# Interface edits in an antibody Fv against a MoaD/ThiS family protein

An arginine on the first strand of the target, a MoaD/ThiS family protein from the Terrabacteria group, marks the site addressed here. It shares this surface with the arginines of a neighbouring strand and with a hydrophobic patch.

Target sequence: MTSIELRLPSMLASAAGGSTRIRVTGETARQALDDAFARHPLLRTHLLDEEGHVREHVHLFLNEDDIRERLAAELHEGDQLVVLQQMSGGRS

Starting Fv: VH: QVQLVQSGAELKKPGSSVKVSCKASGYTFKGGSMNWVKQAPGQGLEWIGRIFLPSDHTHYNQDFKDKATLTVDKSTNTAYMELSSLRSEDTAVYYCAREKGSILIDWGQGTLVTVSS VL: DIQMTQSPSTLSASVGDRVTITCKASENVNDFLSWYQQKPGKAPKLLIYGASNLGTGVPSRFSGSGSGTDFTLTISSLQPDDFATYYCGQNSNDPMTFGQGTKVEVK

Modelled complex:
């Protein structure tokens, strides 16, 4: 089990207990997300669809890698999961 | 090991714009975020915003949303901050700072921007 | 926005003194709090991260404590190199915010 930082968009802070950063535990990105969802159930609704896939406007990065299709990705000490809602295309 | 070198001091007139550069070495612009911080003369630190390098997604302090534009050129490992419609209260030292996890671990030397008529 | 309030704003001290600086957050920031040291004309330097962890190369006379909303930076025995301005900063929630600073100056 690896403990890492999950970073959220600021508009999701209320769904995560008022913070855009939470510590999560898991061997994979999927498990770490499930740890977050166990403590913050509303967060799951914002990030995953009914079938458990990352929603189309949500980006999920493990460090520099987009892993929306690779939630089985293995976690290592010092990793960071970053959730973004992609809004680039000009000023944000 | 990681170095952030910023462009030199700028003297600008009100109404103009300025683009400050921040070139990194010992660190590739593939992961993490580059942050920018303002320090007006004799004042504390004020966060301007950050750019998340993997996706170019930006987050701005609301106070700077119409003032600053953050960009990055990954081919030159250089981050940029452009300040528009300069006014005297924009006179400050501006820092770039590398984010690792939740902390600003490496800072550039700062760029003084002076706005005067 | 999470407001960070430091006390005191200015502190006069002598070499060898124990110095204590406090930082209070208007909302819970868990342990996502850092302390920075800044000398005139130079960039801030990270001292403490995660409320209590020493940054690389930071002397052990520096220590940090606290969680949630109340945090303390302590210098156990002030050295000449420690006369500077100190800032706390939170990165728990956007916007990142800093305390107003505490200037530690020669008594």
């Amino acid at each position: 089990m690896t403990s890492i930082e999950l970073r959220l968009p600021s508009m999701l802070a209320s769904a995560a207990g008022g913070s855009t950063r939470i510590r999560v535990t898991g061997e994979t990105a999927r498990q770490a997300l499930d740890d977050a969802f166990a403590r913050h159930p509303l967060l799951r609704t914002h990030l995953l669809d009914e079938e458990g896939h990352v929603r189309e406007h949500v980006h999920l990065f493990l460090n520099e890698d987009d892993i929306r299709e690779r939630l089985a990705a293995e976690l290592h000490e010092g990793d960071q999961l970053v959730v973004l809602q992609q809004m680039s295309g000009g000023r944000s | 090991q990681v170095q952030l070198v910023q462009s030199g001091a700028e003297l600008k007139k009100p109404g103009s714009s300025v683009k400050v550069s921040c070139k990194a070495s010992g660190y590739t612009f593939k992961g993490g975020s580059m942050n920018w911080v303002k320090q007006a003369p004799g004042q504390g630190l004020e966060w301007i915003g950050r750019i998340f390098l993997p996706s170019d997604h930006t987050h701005y302090n609301q106070d700077f949303k119409d003032k600053a534009t953050l960009t990055v050129d990954k081919s030159t490992n250089t981050a940029y901050m452009e300040l528009s419609s300069l006014r005297s209260e924009d006179t400050a030292v501006y820092y770039c700072a590398r984010e690792k996890g939740s902390i600003l671990i490496d800072w550039g030397q700062g760029t003084l921007v002076t706005v005067s008529s | 926005d999470i407001q960070m309030t430091q006390s005191p704003s200015t502190l006069s001290a002598s070499v060898g003194d124990r110095v204590t600086i406090t930082c209070k957050a208007s909302e819970n920031v868990n342990d996502f709090l850092s302390w920075y040291q800044q000398k005139p004309g130079k960039a801030p330097k990270l001292l403490i991260y995660g409320a209590s962890n020493l940054g690389t190369g930071v002397p052990s006379r520096f220590s940090g404590s606290g969680s949630g909303t109340d945090f303390t930076l302590t210098i156990s025995s002030l050295q000449p190199d420690d006369f500077a301005t100190y800032y706390c900063g939170q990165n728990s929630n956007d916007p990142m915010t800093f305390g107003q600073g505490t200037k530690v100056e020669v008594k």

All structures and outcomes below are predictions from modelling, and none has been checked by experiment. Residues are numbered sequentially along each chain, without an antibody numbering scheme.

In the starting design, which is the first working design, CDR-H3 and the light-chain loops meet target R7, R21 and R23. CDR-H2 covers target F61, V82 and L84.

## Heavy-chain D56->H

With heavy-chain D56->H, the design ranks about level with the working design, and the edit is not kept. Neither aspartate nor histidine makes a lasting target contact from this CDR-H2 position, which probably explains why removing the charge matters little.

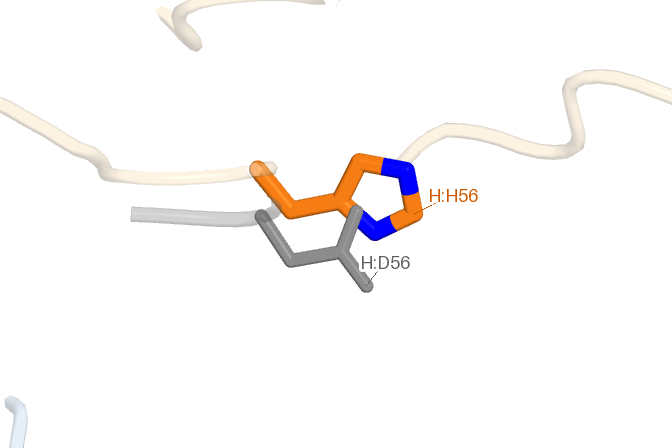
Heavy-chain D56->H, with the old side chain gray and the new one orange; target residues, blue in close-ups, are too distant to be drawn here. Only one of the repeated predictions is pictured each time, with dashes for its possible hydrogen bonds; the text goes by what most predictions agree on, which may be fewer bonds.

## Heavy-chain P54->H + heavy-chain T58->S + light-chain N30->H

The predicted effect of these three edits is strongly negative. Heavy-chain P54 rests against target F61 and E64, whereas heavy-chain T58 and light-chain N30 only graze the target. The edited Fv cannot be placed reliably. Exchanging a compact, rigid proline for a larger polar ring may disturb CDR-H2, although its share of the loss is not isolated.

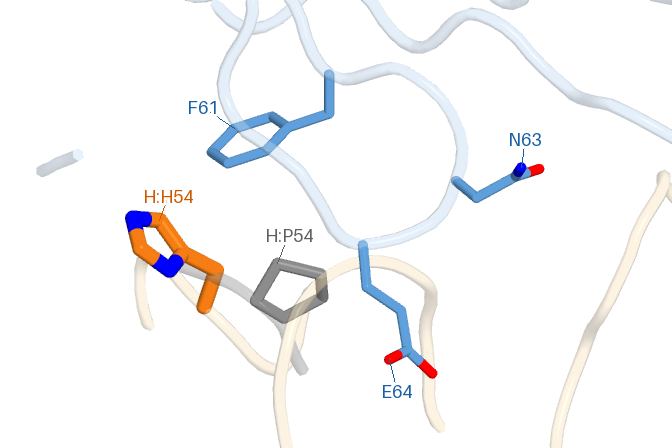
Heavy-chain P54->H beside target F61, N63 and E64.

## Heavy-chain H57->K + heavy-chain S102->I + light-chain N93->D

This combination scores far below the working design. Beforehand, heavy-chain H57 lies against target L84, heavy-chain S102 lies against target R21, and light-chain N93 hydrogen-bonds to the backbone of target G18. The edits thus alter contacting residues in three loops, and the resulting model is too uncertain to show which matters most.

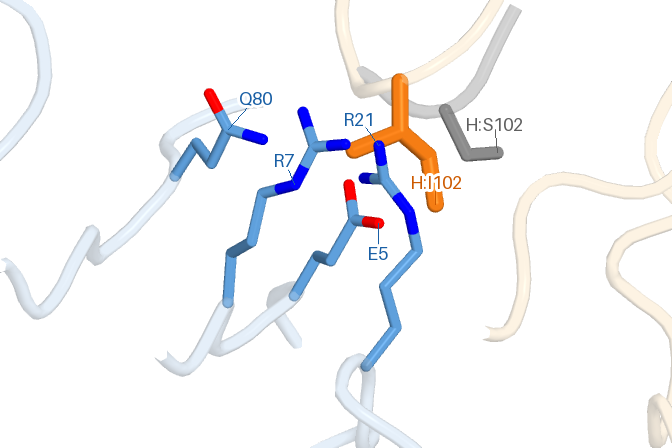
Heavy-chain S102->I laid onto the earlier pose, with target E5, R7, R21 and Q80.

## Heavy-chain D56->A + light-chain N91->T + light-chain N93->Y

Predicted affinity falls with these edits. Heavy-chain D56 has no stable partner, but in CDR-L3, light-chain N91 hydrogen-bonds to target R7 and R21, and light-chain N93 to target G18. The loss of the amide side chains is therefore the likelier cause, though no dependable structure shows what their replacements do.

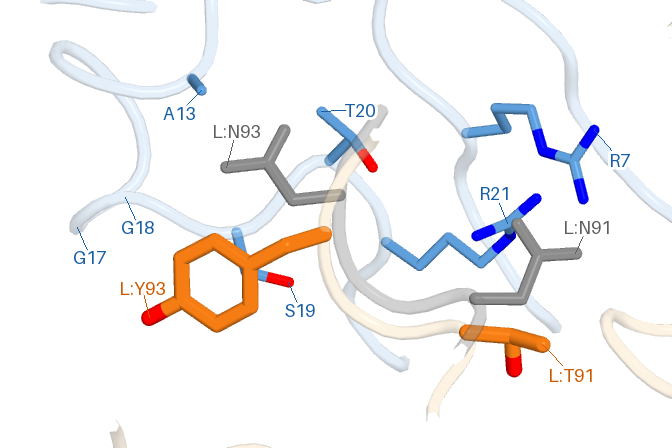
Light-chain N91->T + N93->Y near target R7, G18, S19, T20 and R21.

## Heavy-chain F52->P

On its own, heavy-chain F52->P ranks far lower. The phenylalanine ring spans target F61, V82 and L84, covering the hydrophobic patch. Proline has much less reach and also constrains the CDR-H2 backbone. Either property could account for the loss, as the new binding geometry is unresolved.

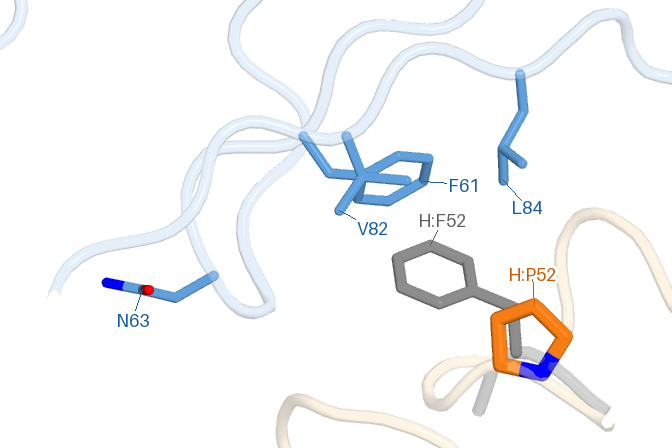
Heavy-chain F52->P superimposed on the earlier pose, with target F61, N63, V82 and L84.

## Heavy-chain S102->R

Heavy-chain S102->R makes predicted affinity fall steeply. The small CDR-H3 serine fits against target R21, and the arginine design has no trustworthy placement. A long, positive side chain near target R7 and R21 plausibly brings both crowding and charge repulsion.

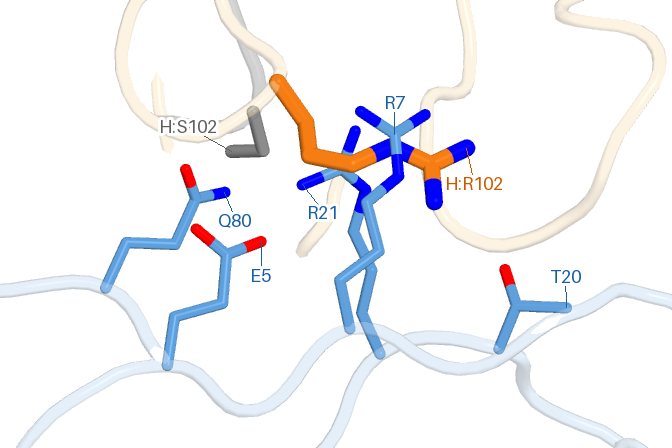
Heavy-chain S102->R laid onto the earlier pose, among target E5, R7, T20, R21 and Q80.

## Heavy-chain R50->K + heavy-chain F52->W + light-chain D31->S

Together, these edits have a large negative predicted effect. Heavy-chain R50 sits against the like-charged target R7, heavy-chain F52 covers the hydrophobic patch, and light-chain D31 forms a salt bridge with target R23. Lysine retains the positive charge, tryptophan may be too bulky, and serine cannot form the bridge. The new contacts are uncertain, and no single edit can be blamed.

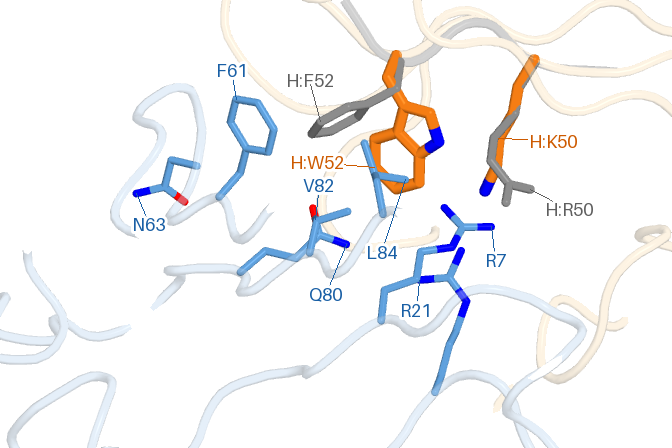
Heavy-chain R50->K + F52->W overlaid on the earlier pose, with target R7, R21, F61, V82 and L84.

## Heavy-chain G101->F

Heavy-chain G101->F leaves the ranking essentially unchanged and is not carried forward. The glycine backbone hydrogen-bonds to target R21, while phenylalanine instead leans on target G78. This CDR-H3 position evidently has room for a side chain, but the added packing may only offset the lost bond.

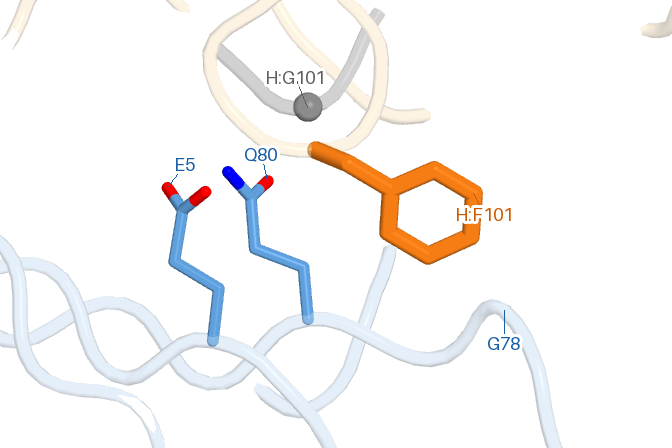
Heavy-chain G101->F beside target E5, G78 and Q80.

## Heavy-chain H59->R + light-chain F32->D + light-chain N93->D

The design with these edits ranks far lower. Originally, light-chain F32 lies across target E5, R21 and R23, light-chain N93 bonds to target G18, and heavy-chain H59 skims target L84. No clear pose emerges afterwards. Adding acids near a basic surface is apparently not enough, and light-chain D32 might be repelled by target E5.

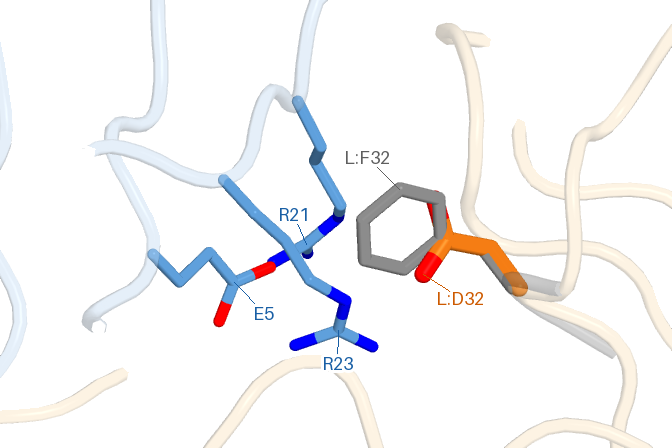
Light-chain F32->D placed on the earlier pose, with target E5, R21 and R23.

## Heavy-chain P54->I + heavy-chain G101->N + light-chain N91->D

Predicted affinity falls sharply for this set. It replaces the proline against target F61 and E64, the glycine bonded to target R21, and the asparagine bonded to target R7 and R21. Aspartate could in principle pair with those arginines, but the modelled complex is too doubtful to show this, and the three effects cannot be separated.

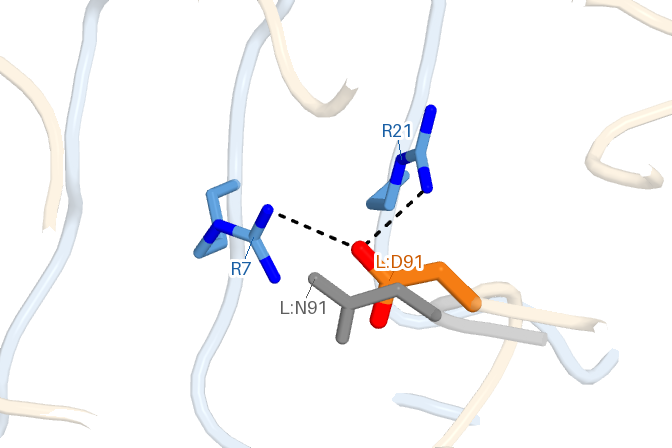
Light-chain N91->D beside target R7 and R21.

## Light-chain F32->N

Light-chain F32->N scores on a par with the working design, which stays as it is. The ring's broad contact with target E5, R21 and R23 gives way to hydrogen bonds with target S19 and R21, while packing against R21 persists. Heavy-chain S102 gains a hydrogen bond to target R7, but light-chain D31 loses its salt bridge to target R23. Gains and losses appear to cancel.

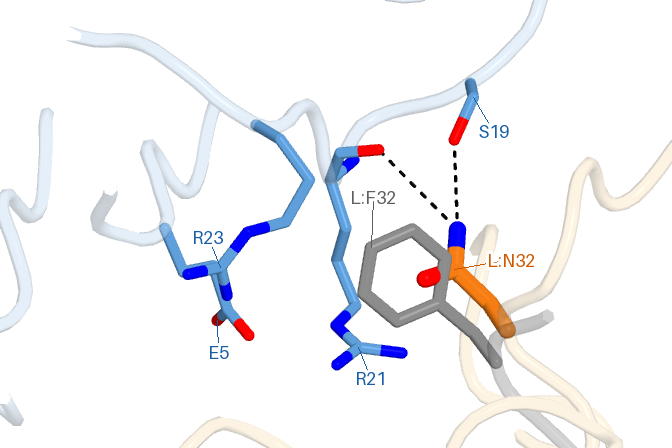
Light-chain F32->N with target E5, S19, R21 and R23.

## Heavy-chain R50->P + heavy-chain G101->F + light-chain D94->E

The predicted effect of this trio is neutral, and it is not adopted. Proline removes a positive charge beside target R7, and the longer light-chain E94 reaches that arginine to form a salt bridge. Heavy-chain S33 also gains a hydrogen bond to it, and heavy-chain F101 again meets target G78. Target R21, however, loses its bonds to the backbones of heavy-chain residue 101 and light-chain N91, which may offset the better electrostatics.

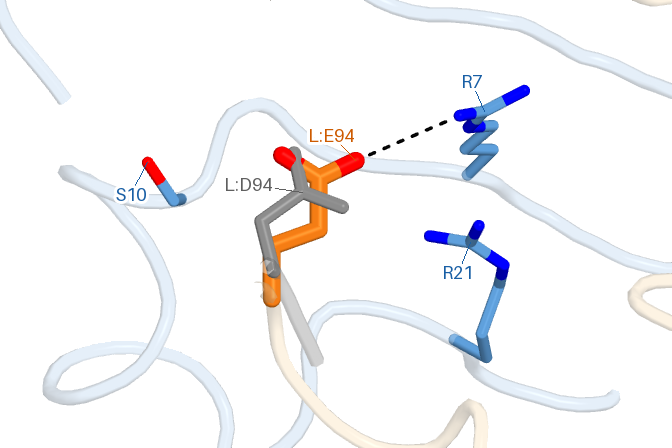
Light-chain D94->E with target R7, S10 and R21.

## Heavy-chain P54->V + heavy-chain T58->V + light-chain N91->D

These edits put the design below the working design. Heavy-chain T58 is peripheral, whereas heavy-chain P54 contacts target F61 and E64 and light-chain N91 bonds to target R7 and R21. The new arrangement is poorly defined. Heavy-chain P54 is again replaced alongside light-chain N91->D, so either change could be responsible.

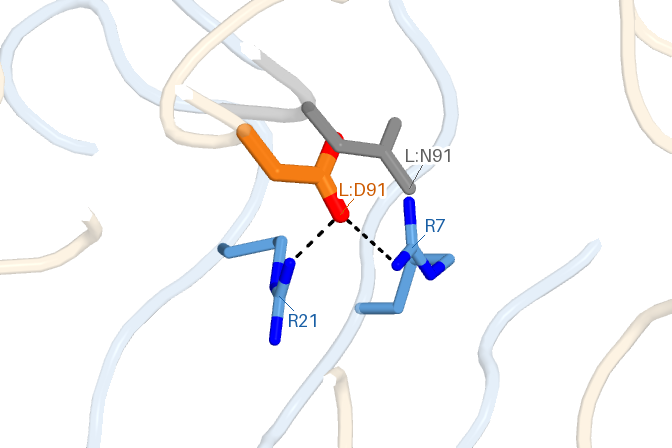
Light-chain N91->D near target R7 and R21.

## Heavy-chain G101->N

Predicted affinity rises with heavy-chain G101->N, and this becomes the working design. In place of the glycine's backbone bond to target R21, the asparagine side chain hydrogen-bonds to the backbone of target G78. Phenylalanine reaches the same residue without benefit, suggesting that this target loop is better served by a polar partner. The earlier loss in a design containing this edit therefore probably arises from its companions or from the combination.

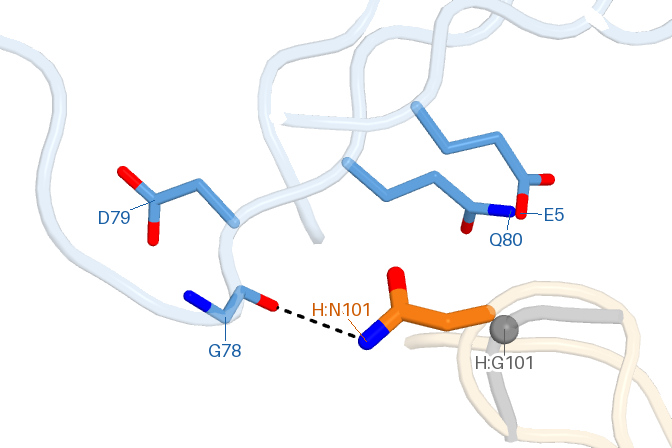
Heavy-chain G101->N with target E5, G78, D79 and Q80.

## Heavy-chain S33->V

Adding heavy-chain S33->V ranks lower than the new working design, so serine stays. Both side chains make only marginal contact with target R7 from CDR-H1, and the contacts do not explain the drop. A branched, nonpolar group may be a poor neighbour for the arginine's charged tip.

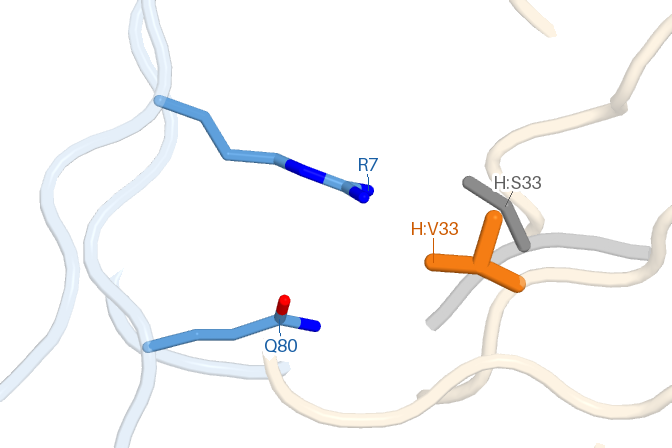
Heavy-chain S33->V beside target R7 and Q80.

## Light-chain N93->T

For light-chain N93->T the predicted effect is negative, and the edit is dropped. Threonine preserves the hydrogen bond to the backbone of target G18, and light-chain S92 even gains a backbone-to-backbone bond with target R21. Nothing in these contacts accounts for the loss.

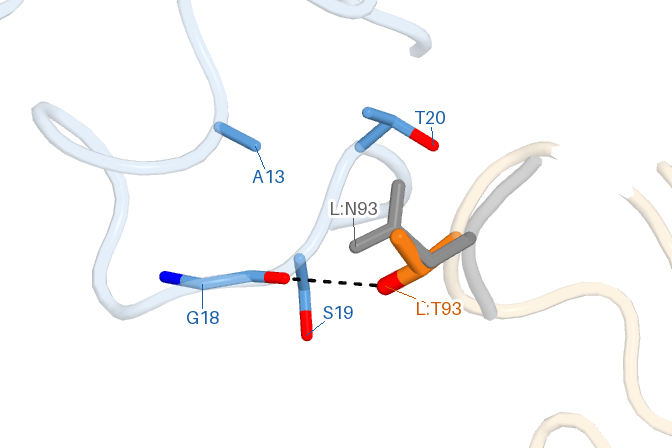
Light-chain N93->T with target A13, G18, S19 and T20.

## Heavy-chain S33->D + heavy-chain T58->V + light-chain N91->L

This combination scores above the working design, and all three edits are kept. Heavy-chain D33 forms a salt bridge with target R7, which serine scarcely reaches. Light-chain L91 gives up the side-chain hydrogen bond to target R21 but retains the one from its backbone, and light-chain F32 gains contact with target I22. Heavy-chain residue 58 has no persistent contact before or after. The salt bridge is an appealing explanation, but no design tests it alone.

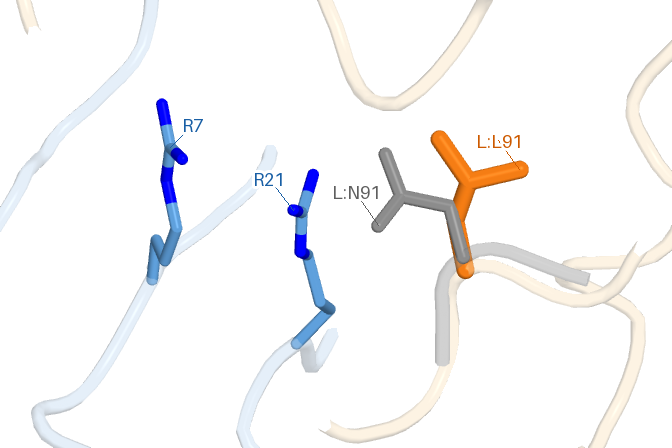
Light-chain N91->L beside target R7 and R21.

## What the target favors in a binder

The best design overall carries heavy-chain S33->D + T58->V + G101->N and light-chain N91->L. It ranks far higher than the starting Fv, and its interface is predicted with confidence.

Final Fv: VH: QVQLVQSGAELKKPGSSVKVSCKASGYTFKGGDMNWVKQAPGQGLEWIGRIFLPSDHVHYNQDFKDKATLTVDKSTNTAYMELSSLRSEDTAVYYCAREKNSILIDWGQGTLVTVSS VL: DIQMTQSPSTLSASVGDRVTITCKASENVNDFLSWYQQKPGKAPKLLIYGASNLGTGVPSRFSGSGSGTDFTLTISSLQPDDFATYYCGQLSNDPMTFGQGTKVEVK

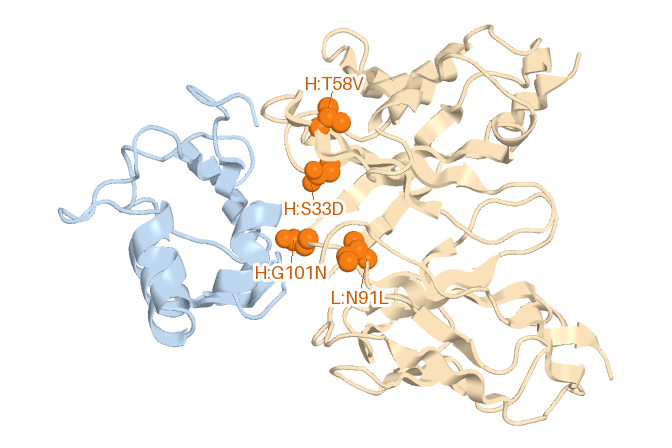
The whole final complex, with the target pale blue, the binder pale orange and the side chains that differ from the start as orange spheres.

The predictions favor well-placed acids opposite the target's arginines: heavy-chain D33 at R7, heavy-chain E99 at R21 and light-chain D31 at R23. Over target F61, V82 and L84, they favor the aromatic heavy-chain F52, supported by heavy-chain P54, S55 and H57.

At the edges, short polar side chains suit the target's loops, with heavy-chain N101 bonding to target G78, light-chain N93 to target G18 and light-chain S92 to target S19. Beside target R21, the models favor a small heavy-chain S102. Light-chain position 32 accepts phenylalanine or asparagine, and light-chain position 91 can hold leucine in the final combination, where its backbone supplies the bond.

The single edits argue against proline at heavy-chain 52, arginine at heavy-chain 102, valine at heavy-chain 33 and threonine at light-chain 93. Replacing heavy-chain P54, or putting aspartate at light-chain 32, 91 or 93, also accompanies lower predicted affinity, although that evidence comes only from combined edits.